# Side-chain substitutions at an antibody interface with a DUF6908 protein

The target is a DUF6908 domain-containing protein from Halobacteria: MVKFRNIITSIVSQHGESIDSEFYLDIESDSDEIMDLSIERHGDELTICQYYLQRGDLMRDPEIRFRVESDGEWTPIAYRIDALNAYEYSTEGLDIDDVLETWAENLRSQGFLDS

The starting binder is an antibody Fv: VH: EVKLEESGGGLVQPGGSMKLSCAASGFDFSDSAMDWVRQSPEKGLEWVAEIRSKSKGYAIHYAESVKGRFTVSRDDSKSSVYLQMNSLRAEDTGIYYCSGQSSLYWGQGTLVTVSA VL: QVVLTQSPGIMSASPGEKVTITCSASSSVIPVYWFQQKPGTSPKLWIYSTFFRISGVPARFRGSGSGTSYSLTISRMEAEDAATYYCQQKYYEELTFGGGTKLEIK

A model of the two together, with the target as the first chain:
Amino acid sequence: MVKFRNIITSIVSQHGESIDSEFYLDIESDSDEIMDLSIERHGDELTICQYYLQRGDLMRDPEIRFRVESDGEWTPIAYRIDALNAYEYSTEGLDIDDVLETWAENLRSQGFLDS
Amino acid sequence: EVKLEESGGGLVQPGGSMKLSCAASGFDFSDSAMDWVRQSPEKGLEWVAEIRSKSKGYAIHYAESVKGRFTVSRDDSKSSVYLQMNSLRAEDTGIYYCSGQSSLYWGQGTLVTVSA
Amino acid sequence: QVVLTQSPGIMSASPGEKVTITCSASSSVIPVYWFQQKPGTSPKLWIYSTFFRISGVPARFRGSGSGTSYSLTISRMEAEDAATYYCQQKYYEELTFGGGTKLEIK
């Protein structure tokens, strides 16, 4: 979680936004081999999605919605994977830390965060 | 419990025809793309055809090796997908799997043998 | 048509050994899927979207790669991991599988 939160916060900052403000970012990759990234903050909800086109269809893979708590913690409440036609939702939070750790490493290696 | 069950395989002569069926249950079939995938010792796994869901216009795609000979169809009211195979060749021999939801779900397969 | 070339075709590994299976694409693809198949059974989706394990897949499995170069890694081989592994691309209109890698336990 901490790695993922730090990576996303840094990406958002590099694009001139603050993680705590209203924004919508659609970050296109320079390469056809890398999924595009969208990050949206609306109220206390933060939605992060990587997506690609499969035969012209938009495929969210994954899309995760977080509730940003008053103490700054991010609670994952929705998890969607179009490739699997899968959707999970819990107001109490989802147990997906392994997904988030993997995704944080991927975002760094894919070049979304400049050094 | 998700279940996909293929049927209709068997022995057929070259140039013959055969229709495979796949009955599905335990998932949202009407919102799922469905695929046929075949397997042989010589070629391994080989994608054959896809038919998309109603929300995707029932779009159909075929492997080049089967275009013009095979026709995929679906009946959402029966949660079933079909593969009509015409002008069969020895190279079409294999186990034919029904696969759902981007290969998340697989049936047990049905054997098709095309033998001169 | 995109060709996926898996390497090696066959390999053996001792328990606890690190295993890496590669999948090279003739053109850039995204993402790649991995399947595990044991004799007499249907393939099982194992890794989706290049990186992510299907629920129930042990944490020792990891997918990686981008563009034309992808890999499946087992950090510590277990006897139950002996199987044939296939990669797949769904980027282009014609879906293709790799030729398979048969992984055996020593």

Binder residues carry H: for the heavy chain or L: for the light chain, and unprefixed residues belong to the target. Numbering is sequential along each chain and follows no antibody scheme.

The site spans helices, strands and loops. It includes nonpolar side chains such as Ile81, Leu84, Val99 and Trp103, a patch around Met35 and Tyr52, and the charged residues Arg55, Asp57 and Asp61. Each round makes one substitution in the parent sequence, the best design so far. Nothing here is measured, as all structures and effects on binding are a model's predictions.

## Round 1: L:phenylalanine 51 to threonine

L:Phe51, in CDR-L2, rests against Asn106 on a target helix. With threonine in its place, the design is predicted to bind about as well, and the parent sequence stands. Threonine still touches Asn106 and adds a hydrogen bond to it, while L:Ile30 loses contact with Ile34. The new polar interaction may compensate for the missing ring.

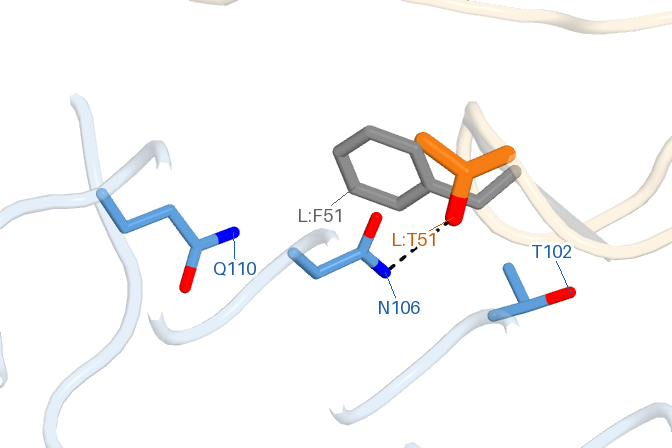
L:phenylalanine 51 to threonine, with the old side chain in gray, the new one in orange, and target residues Thr102, Asn106 and Gln110 in blue. Dashes in these pictures mark polar contacts in a single prediction; the description keeps to bonds found in a majority of the models.

## Round 2: L:tyrosine 92 to serine

Serine replaces L:Tyr92, a CDR-L3 residue that only grazes Arg55. Predicted binding is essentially unchanged, so tyrosine stays. Serine is just as marginal a neighbour of Arg55, which suggests that the ring contributes little to the interface.

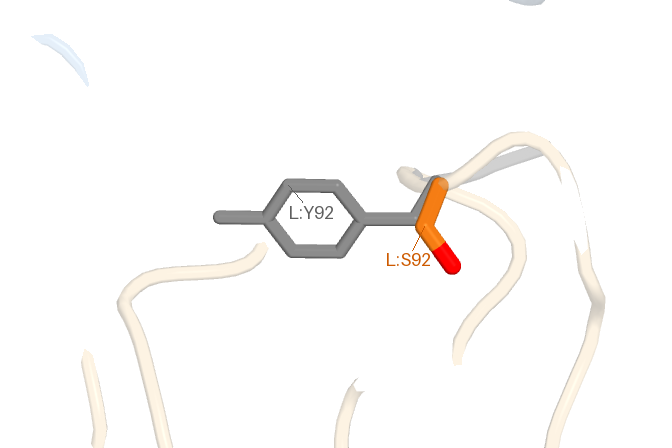
L:tyrosine 92 to serine, with no target residue near enough to be drawn.

## Round 3: L:proline 31 to valine

In CDR-L1, L:Pro31 lies against Met35 and Tyr52. The valine variant is predicted to bind better and becomes the parent sequence. Valine itself only brushes Met35, Tyr52 and Asp61, while the adjacent L:Ile30 exchanges its contact with Ile34 for one with Tyr52. Valine's own contacts do not explain the gain, but releasing proline's backbone constraint may let the loop settle more favorably.

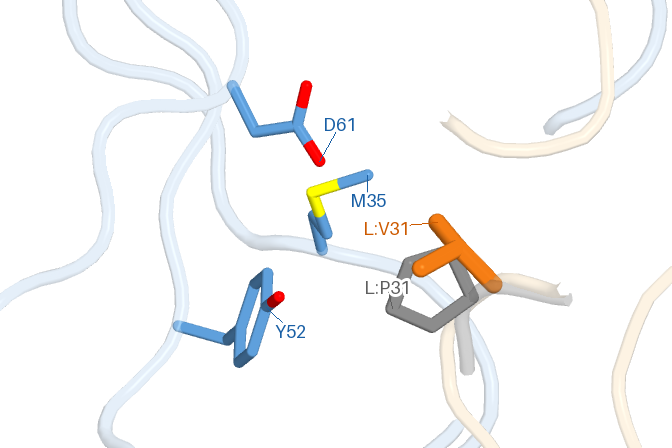
L:proline 31 to valine, beside target residues Met35, Tyr52 and Asp61.

## Round 4: H:glutamine 101 to lysine

H:Gln101 in CDR-H3 hydrogen-bonds to the backbone of Leu84 and Asn85. Changing it to lysine gives a design that is predicted to bind worse and is set aside. Lysine makes only faint contact with these residues. Its longer, charged side chain probably cannot reproduce the bonding geometry of a neutral amide.

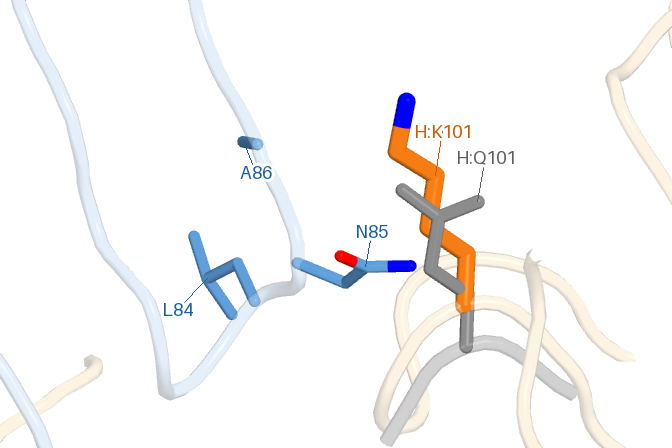
H:glutamine 101 to lysine, with target residues Leu84, Asn85 and Ala86.

## Round 5: L:isoleucine 30 to alanine

L:Ile30, which now contacts Glu33 and Tyr52, is shortened to alanine. The result is predicted to bind worse, and isoleucine is retained. Alanine reaches Tyr52 but not Glu33, and L:Val31 settles against Met35 and Tyr52. Farther away, H:Lys56 loses its salt bridge to Asp57 and H:Gln101 its bond to the Asn85 backbone. The bulk of isoleucine may therefore help position the whole Fv.

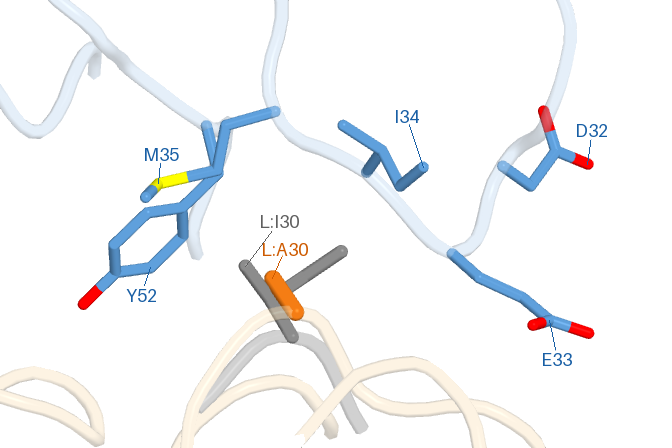
L:isoleucine 30 to alanine, near target residues Glu33, Ile34, Met35 and Tyr52.

## Round 6: L:tyrosine 48 to asparagine

The framework residue L:Tyr48 hydrogen-bonds to Tyr79 and lies against Ile81 and Leu84. With asparagine here, the Fv is predicted to bind far worse, and the substitution is dropped. Asparagine keeps the Leu84 contact and bonds to Asp61, but loses Tyr79 and Ile81. New contacts of L:Ser28 with Glu33 and L:Val31 with Tyr52 apparently cannot replace the reach and nonpolar surface of the ring.

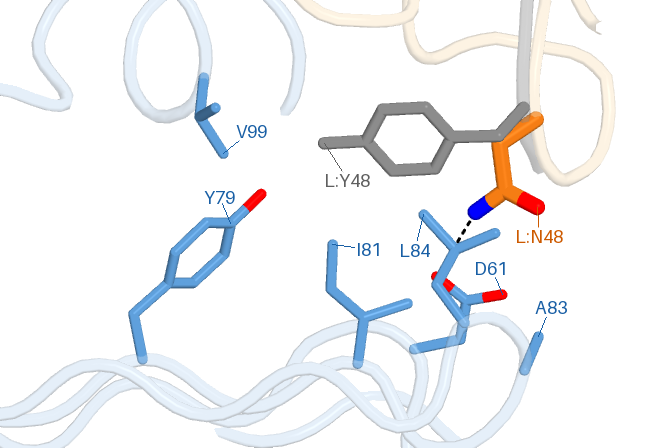
L:tyrosine 48 to asparagine, among target residues Asp61, Tyr79, Ile81 and Leu84.

## Round 7: L:serine 49 to tyrosine

Tyrosine takes the place of L:Ser49, a CDR-L2 residue that hydrogen-bonds to Asp61. This design is predicted to bind far worse, so serine remains. The ring contacts Met35, Tyr52 and Asp61, and the hydrogen bond now goes to the Asp61 backbone. A small hydroxyl paired with the carboxylate seems to be worth more than the added packing, which may crowd the charged group.

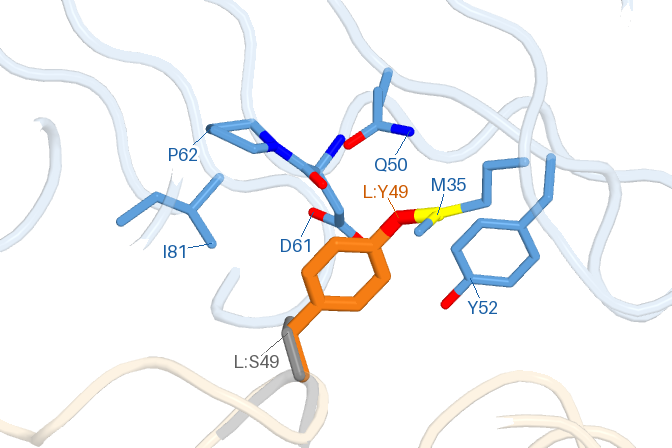
L:serine 49 to tyrosine, with target residues Met35, Tyr52 and Asp61.

## Round 8: H:serine 102 to tyrosine

H:Ser102 in CDR-H3 bonds to the Ala83 backbone and touches Leu84. Its tyrosine variant is predicted to bind worse and is not kept. Tyrosine leans on Ala83 without the hydrogen bond or the Leu84 contact, and H:Gln101 loses its bond to Asn85. Although L:Val31 gains packing with Met35 and Tyr52, and L:Glu93 with Arg55, serine's close approach to the target backbone probably matters more.

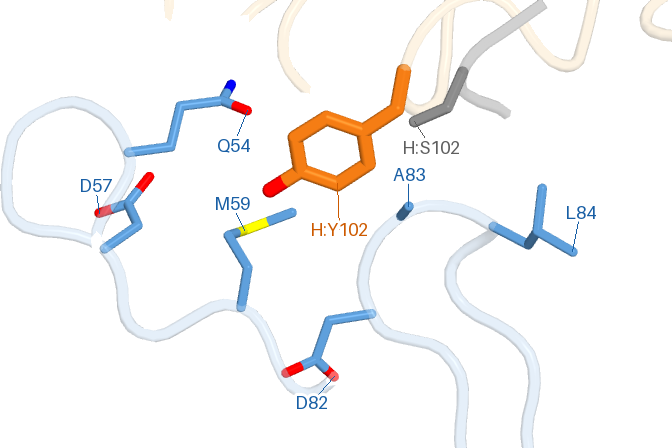
H:serine 102 to tyrosine, beside target residues Asp82, Ala83 and Leu84.

## Round 9: H:glutamine 101 to asparagine

Asparagine shortens H:Gln101, the partner of the Leu84 and Asn85 backbone, by one methylene group. The design is predicted to bind about as well as the parent sequence, which is retained. Asparagine bonds to the Leu84 backbone and to the Asn85 side chain. Taken with the lysine result, this suggests that a neutral amide matters more than its exact length.

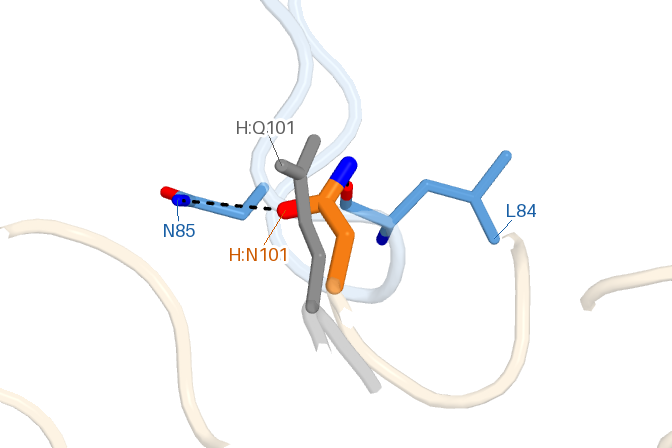
H:glutamine 101 to asparagine, with target residues Leu84 and Asn85.

## Round 10: L:tyrosine 48 to glutamine

L:Tyr48, in contact with Tyr79, Ile81 and Leu84, is changed to glutamine. The variant is predicted to bind far worse and is discarded. No reliable arrangement of the complex emerges, so new contacts cannot be described. A longer amide is presumably no better than asparagine at standing in for an aromatic ring.

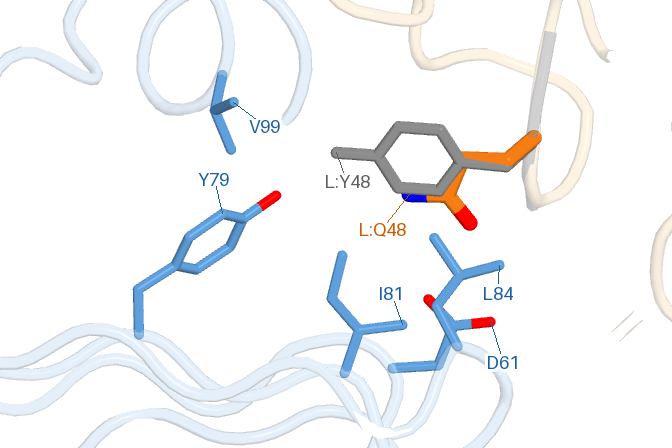
L:tyrosine 48 to glutamine, near target residues Tyr79, Ile81 and Leu84.

## Round 11: L:tyrosine 48 to aspartate

Aspartate replaces the same tyrosine, which bonds to Tyr79 and covers Ile81 and Leu84. Again the Fv is predicted to bind far worse, and tyrosine stays. The modelled complex is too uncertain for contacts to be assigned. A charge beside nonpolar residues may be costly, but loss of the phenolic ring is what the asparagine, glutamine and aspartate variants share.

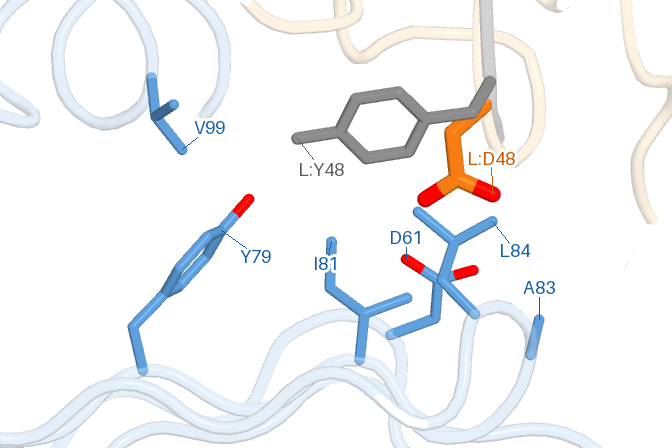
L:tyrosine 48 to aspartate, with target residues Asp61, Tyr79, Ile81 and Leu84.

## Round 12: L:valine 31 to isoleucine

L:Val31, lightly touching Met35, Tyr52 and Asp61, is enlarged to isoleucine. Predicted binding hardly moves, and valine is kept. Isoleucine sits against Tyr52, while L:Lys90 loses its backbone hydrogen bond to Gln54. These changes may cancel, and either branched residue would free the loop from proline's constraint.

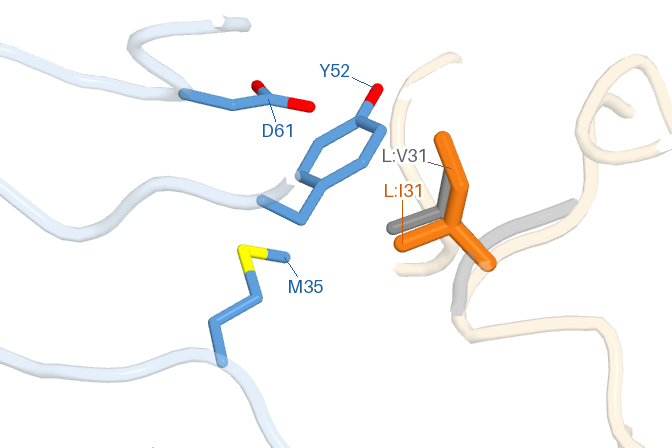
L:valine 31 to isoleucine, beside target residues Met35, Tyr52 and Asp61.

## Round 13: L:phenylalanine 51 to leucine

Leucine is substituted for L:Phe51, whose ring meets Asn106. The design is predicted to bind worse, leaving the parent sequence unchanged. Leucine also rests on Asn106, so the contacts alone do not explain the loss. Possibly the target amide is suited by an aromatic face or by threonine's hydroxyl, and leucine offers neither.

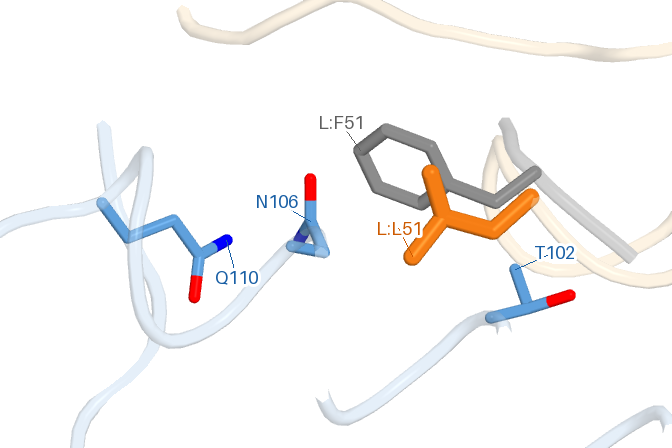
L:phenylalanine 51 to leucine, with target residues Thr102, Asn106 and Gln110.

## Round 14: H:lysine 56 to leucine

H:Lys56 in CDR-H2 forms a salt bridge with Asp57. When it becomes leucine, the Fv is predicted to bind worse, so lysine remains. Leucine finds no lasting contact with the target. The positive charge appears useful even though H:Arg52 also pairs with Asp57.

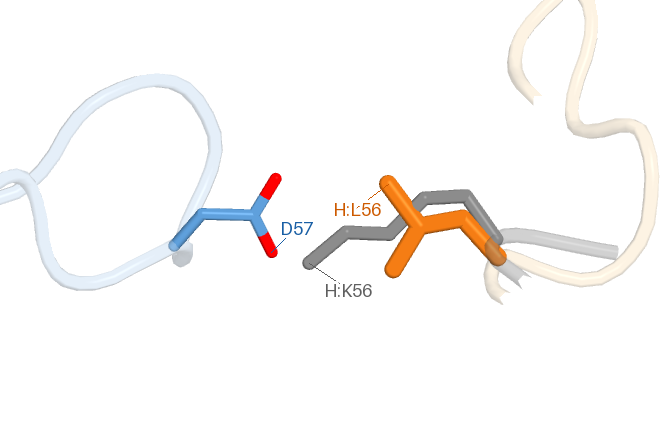
H:lysine 56 to leucine, near target residue Asp57.

## Round 15: L:glutamate 93 to aspartate

L:Glu93 in CDR-L3 hydrogen-bonds through its backbone to Arg55. With aspartate in its place, the design is predicted to bind better and becomes the parent sequence, with L:Val31 carried along. Aspartate lies against Arg55 without that bond, L:Tyr91 gains contact with Gln54, and H:Gln101 loses its bond to the Asn85 backbone. The shorter side chain may let the loop fit more closely while keeping a negative charge near the arginine.

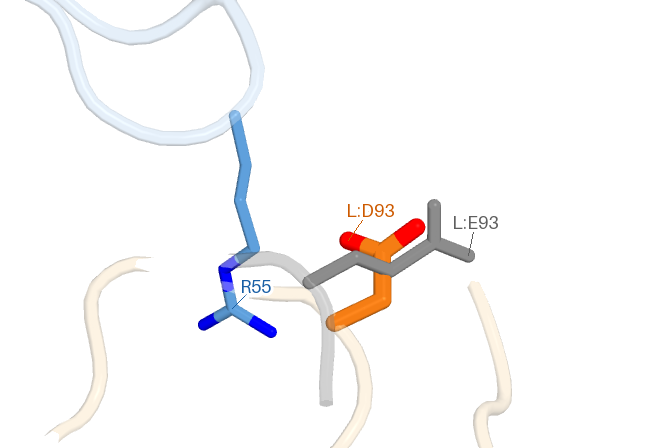
L:glutamate 93 to aspartate, beside target residue Arg55.

## Round 16: L:tyrosine 92 to phenylalanine

Phenylalanine removes the hydroxyl of L:Tyr92, which still only skims Arg55. The variant is predicted to bind about equally well and is not adopted. Its contact with Arg55 remains slight. As with serine, the side chain seems too peripheral to matter much.

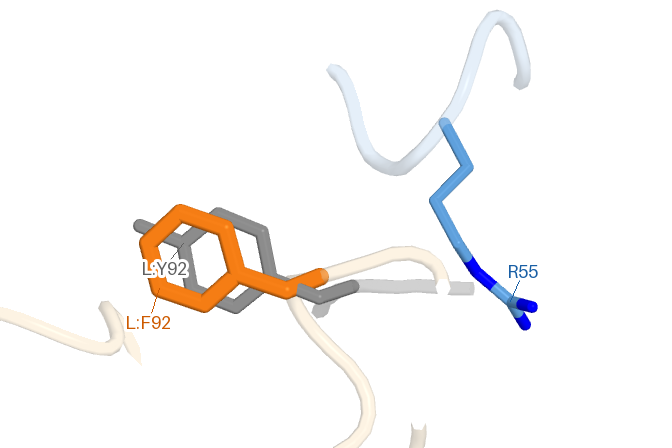
L:tyrosine 92 to phenylalanine, with target residue Arg55.

## Round 17: L:phenylalanine 52 to serine

L:Phe52 in CDR-L2 nestles against Val99, Thr102 and Trp103 on a target helix. The serine variant is predicted to bind far worse, and phenylalanine is retained. Serine loses that packing and has only a glancing contact with Tyr79, while L:Lys90 and L:Tyr91 lose their hold on Gln54. The ring probably serves as a hydrophobic anchor whose removal also unsettles CDR-L3.

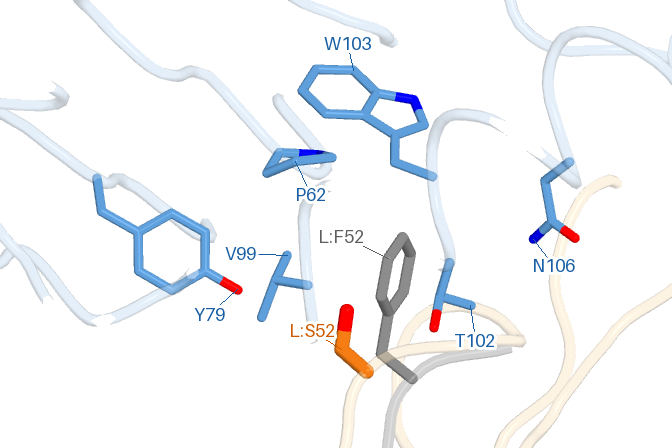
L:phenylalanine 52 to serine, among target residues Tyr79, Val99, Thr102 and Trp103.

## Round 18: H:glutamate 50 to leucine

H:Glu50, which forms a salt bridge from CDR-H2 to Arg55, is changed to leucine. The result is predicted to bind worse, so glutamate stays. Leucine scarcely reaches Arg55, although the L:Tyr92 backbone gains a hydrogen bond to it. That neutral bond is probably an incomplete replacement for the charge pair.

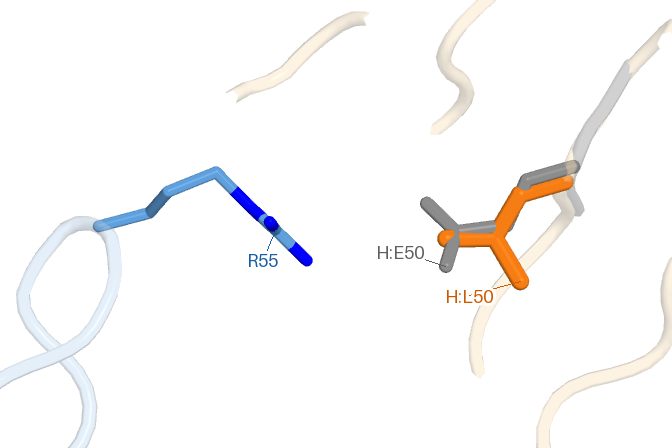
H:glutamate 50 to leucine, near target residue Arg55.

## The final design: L:proline 31 to valine with L:glutamate 93 to aspartate

The best design carries these two light-chain substitutions: VH: EVKLEESGGGLVQPGGSMKLSCAASGFDFSDSAMDWVRQSPEKGLEWVAEIRSKSKGYAIHYAESVKGRFTVSRDDSKSSVYLQMNSLRAEDTGIYYCSGQSSLYWGQGTLVTVSA VL: QVVLTQSPGIMSASPGEKVTITCSASSSVIVVYWFQQKPGTSPKLWIYSTFFRISGVPARFRGSGSGTSYSLTISRMEAEDAATYYCQQKYYDELTFGGGTKLEIK

It is predicted to bind far better than the starting Fv, and its interface is modelled with confidence.

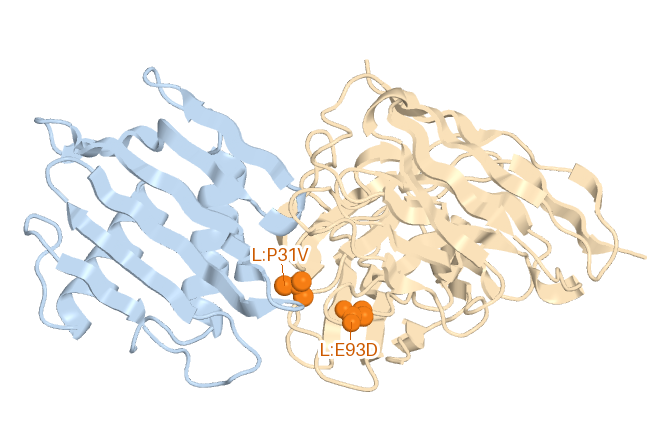
The whole final complex, with the target in pale blue, the binder in pale orange, and the substituted side chains L:Val31 and L:Asp93 as orange spheres.

## What the target wants from a binder

The predictions favor aromatic side chains on the target's nonpolar surfaces: L:Tyr48 against Tyr79, Ile81 and Leu84, and L:Phe52 against Val99, Thr102 and Trp103. They also favor small hydrogen-bonding residues, with L:Ser49 at Asp61 and H:Ser102 at the Ala83 backbone, and a neutral amide at H:101 for the Leu84 backbone. Around Arg55 and Asp57 they prefer complementary charge, supplied by H:Glu50, H:Lys56 and, at L:93, aspartate over glutamate.

Near Tyr52, the preferred side chains are branched and nonpolar, with isoleucine at L:30 and valine or isoleucine in place of proline at L:31. Position L:51 accepts phenylalanine or threonine, and L:92 tolerates serine and phenylalanine alike.

The largest predicted losses come from putting smaller polar residues at L:48 or L:52, or a bulky ring at L:49. The predictions also argue against leucine at L:51 or in place of H:Glu50 or H:Lys56, and against alanine at L:30, lysine at H:101 and tyrosine at H:102.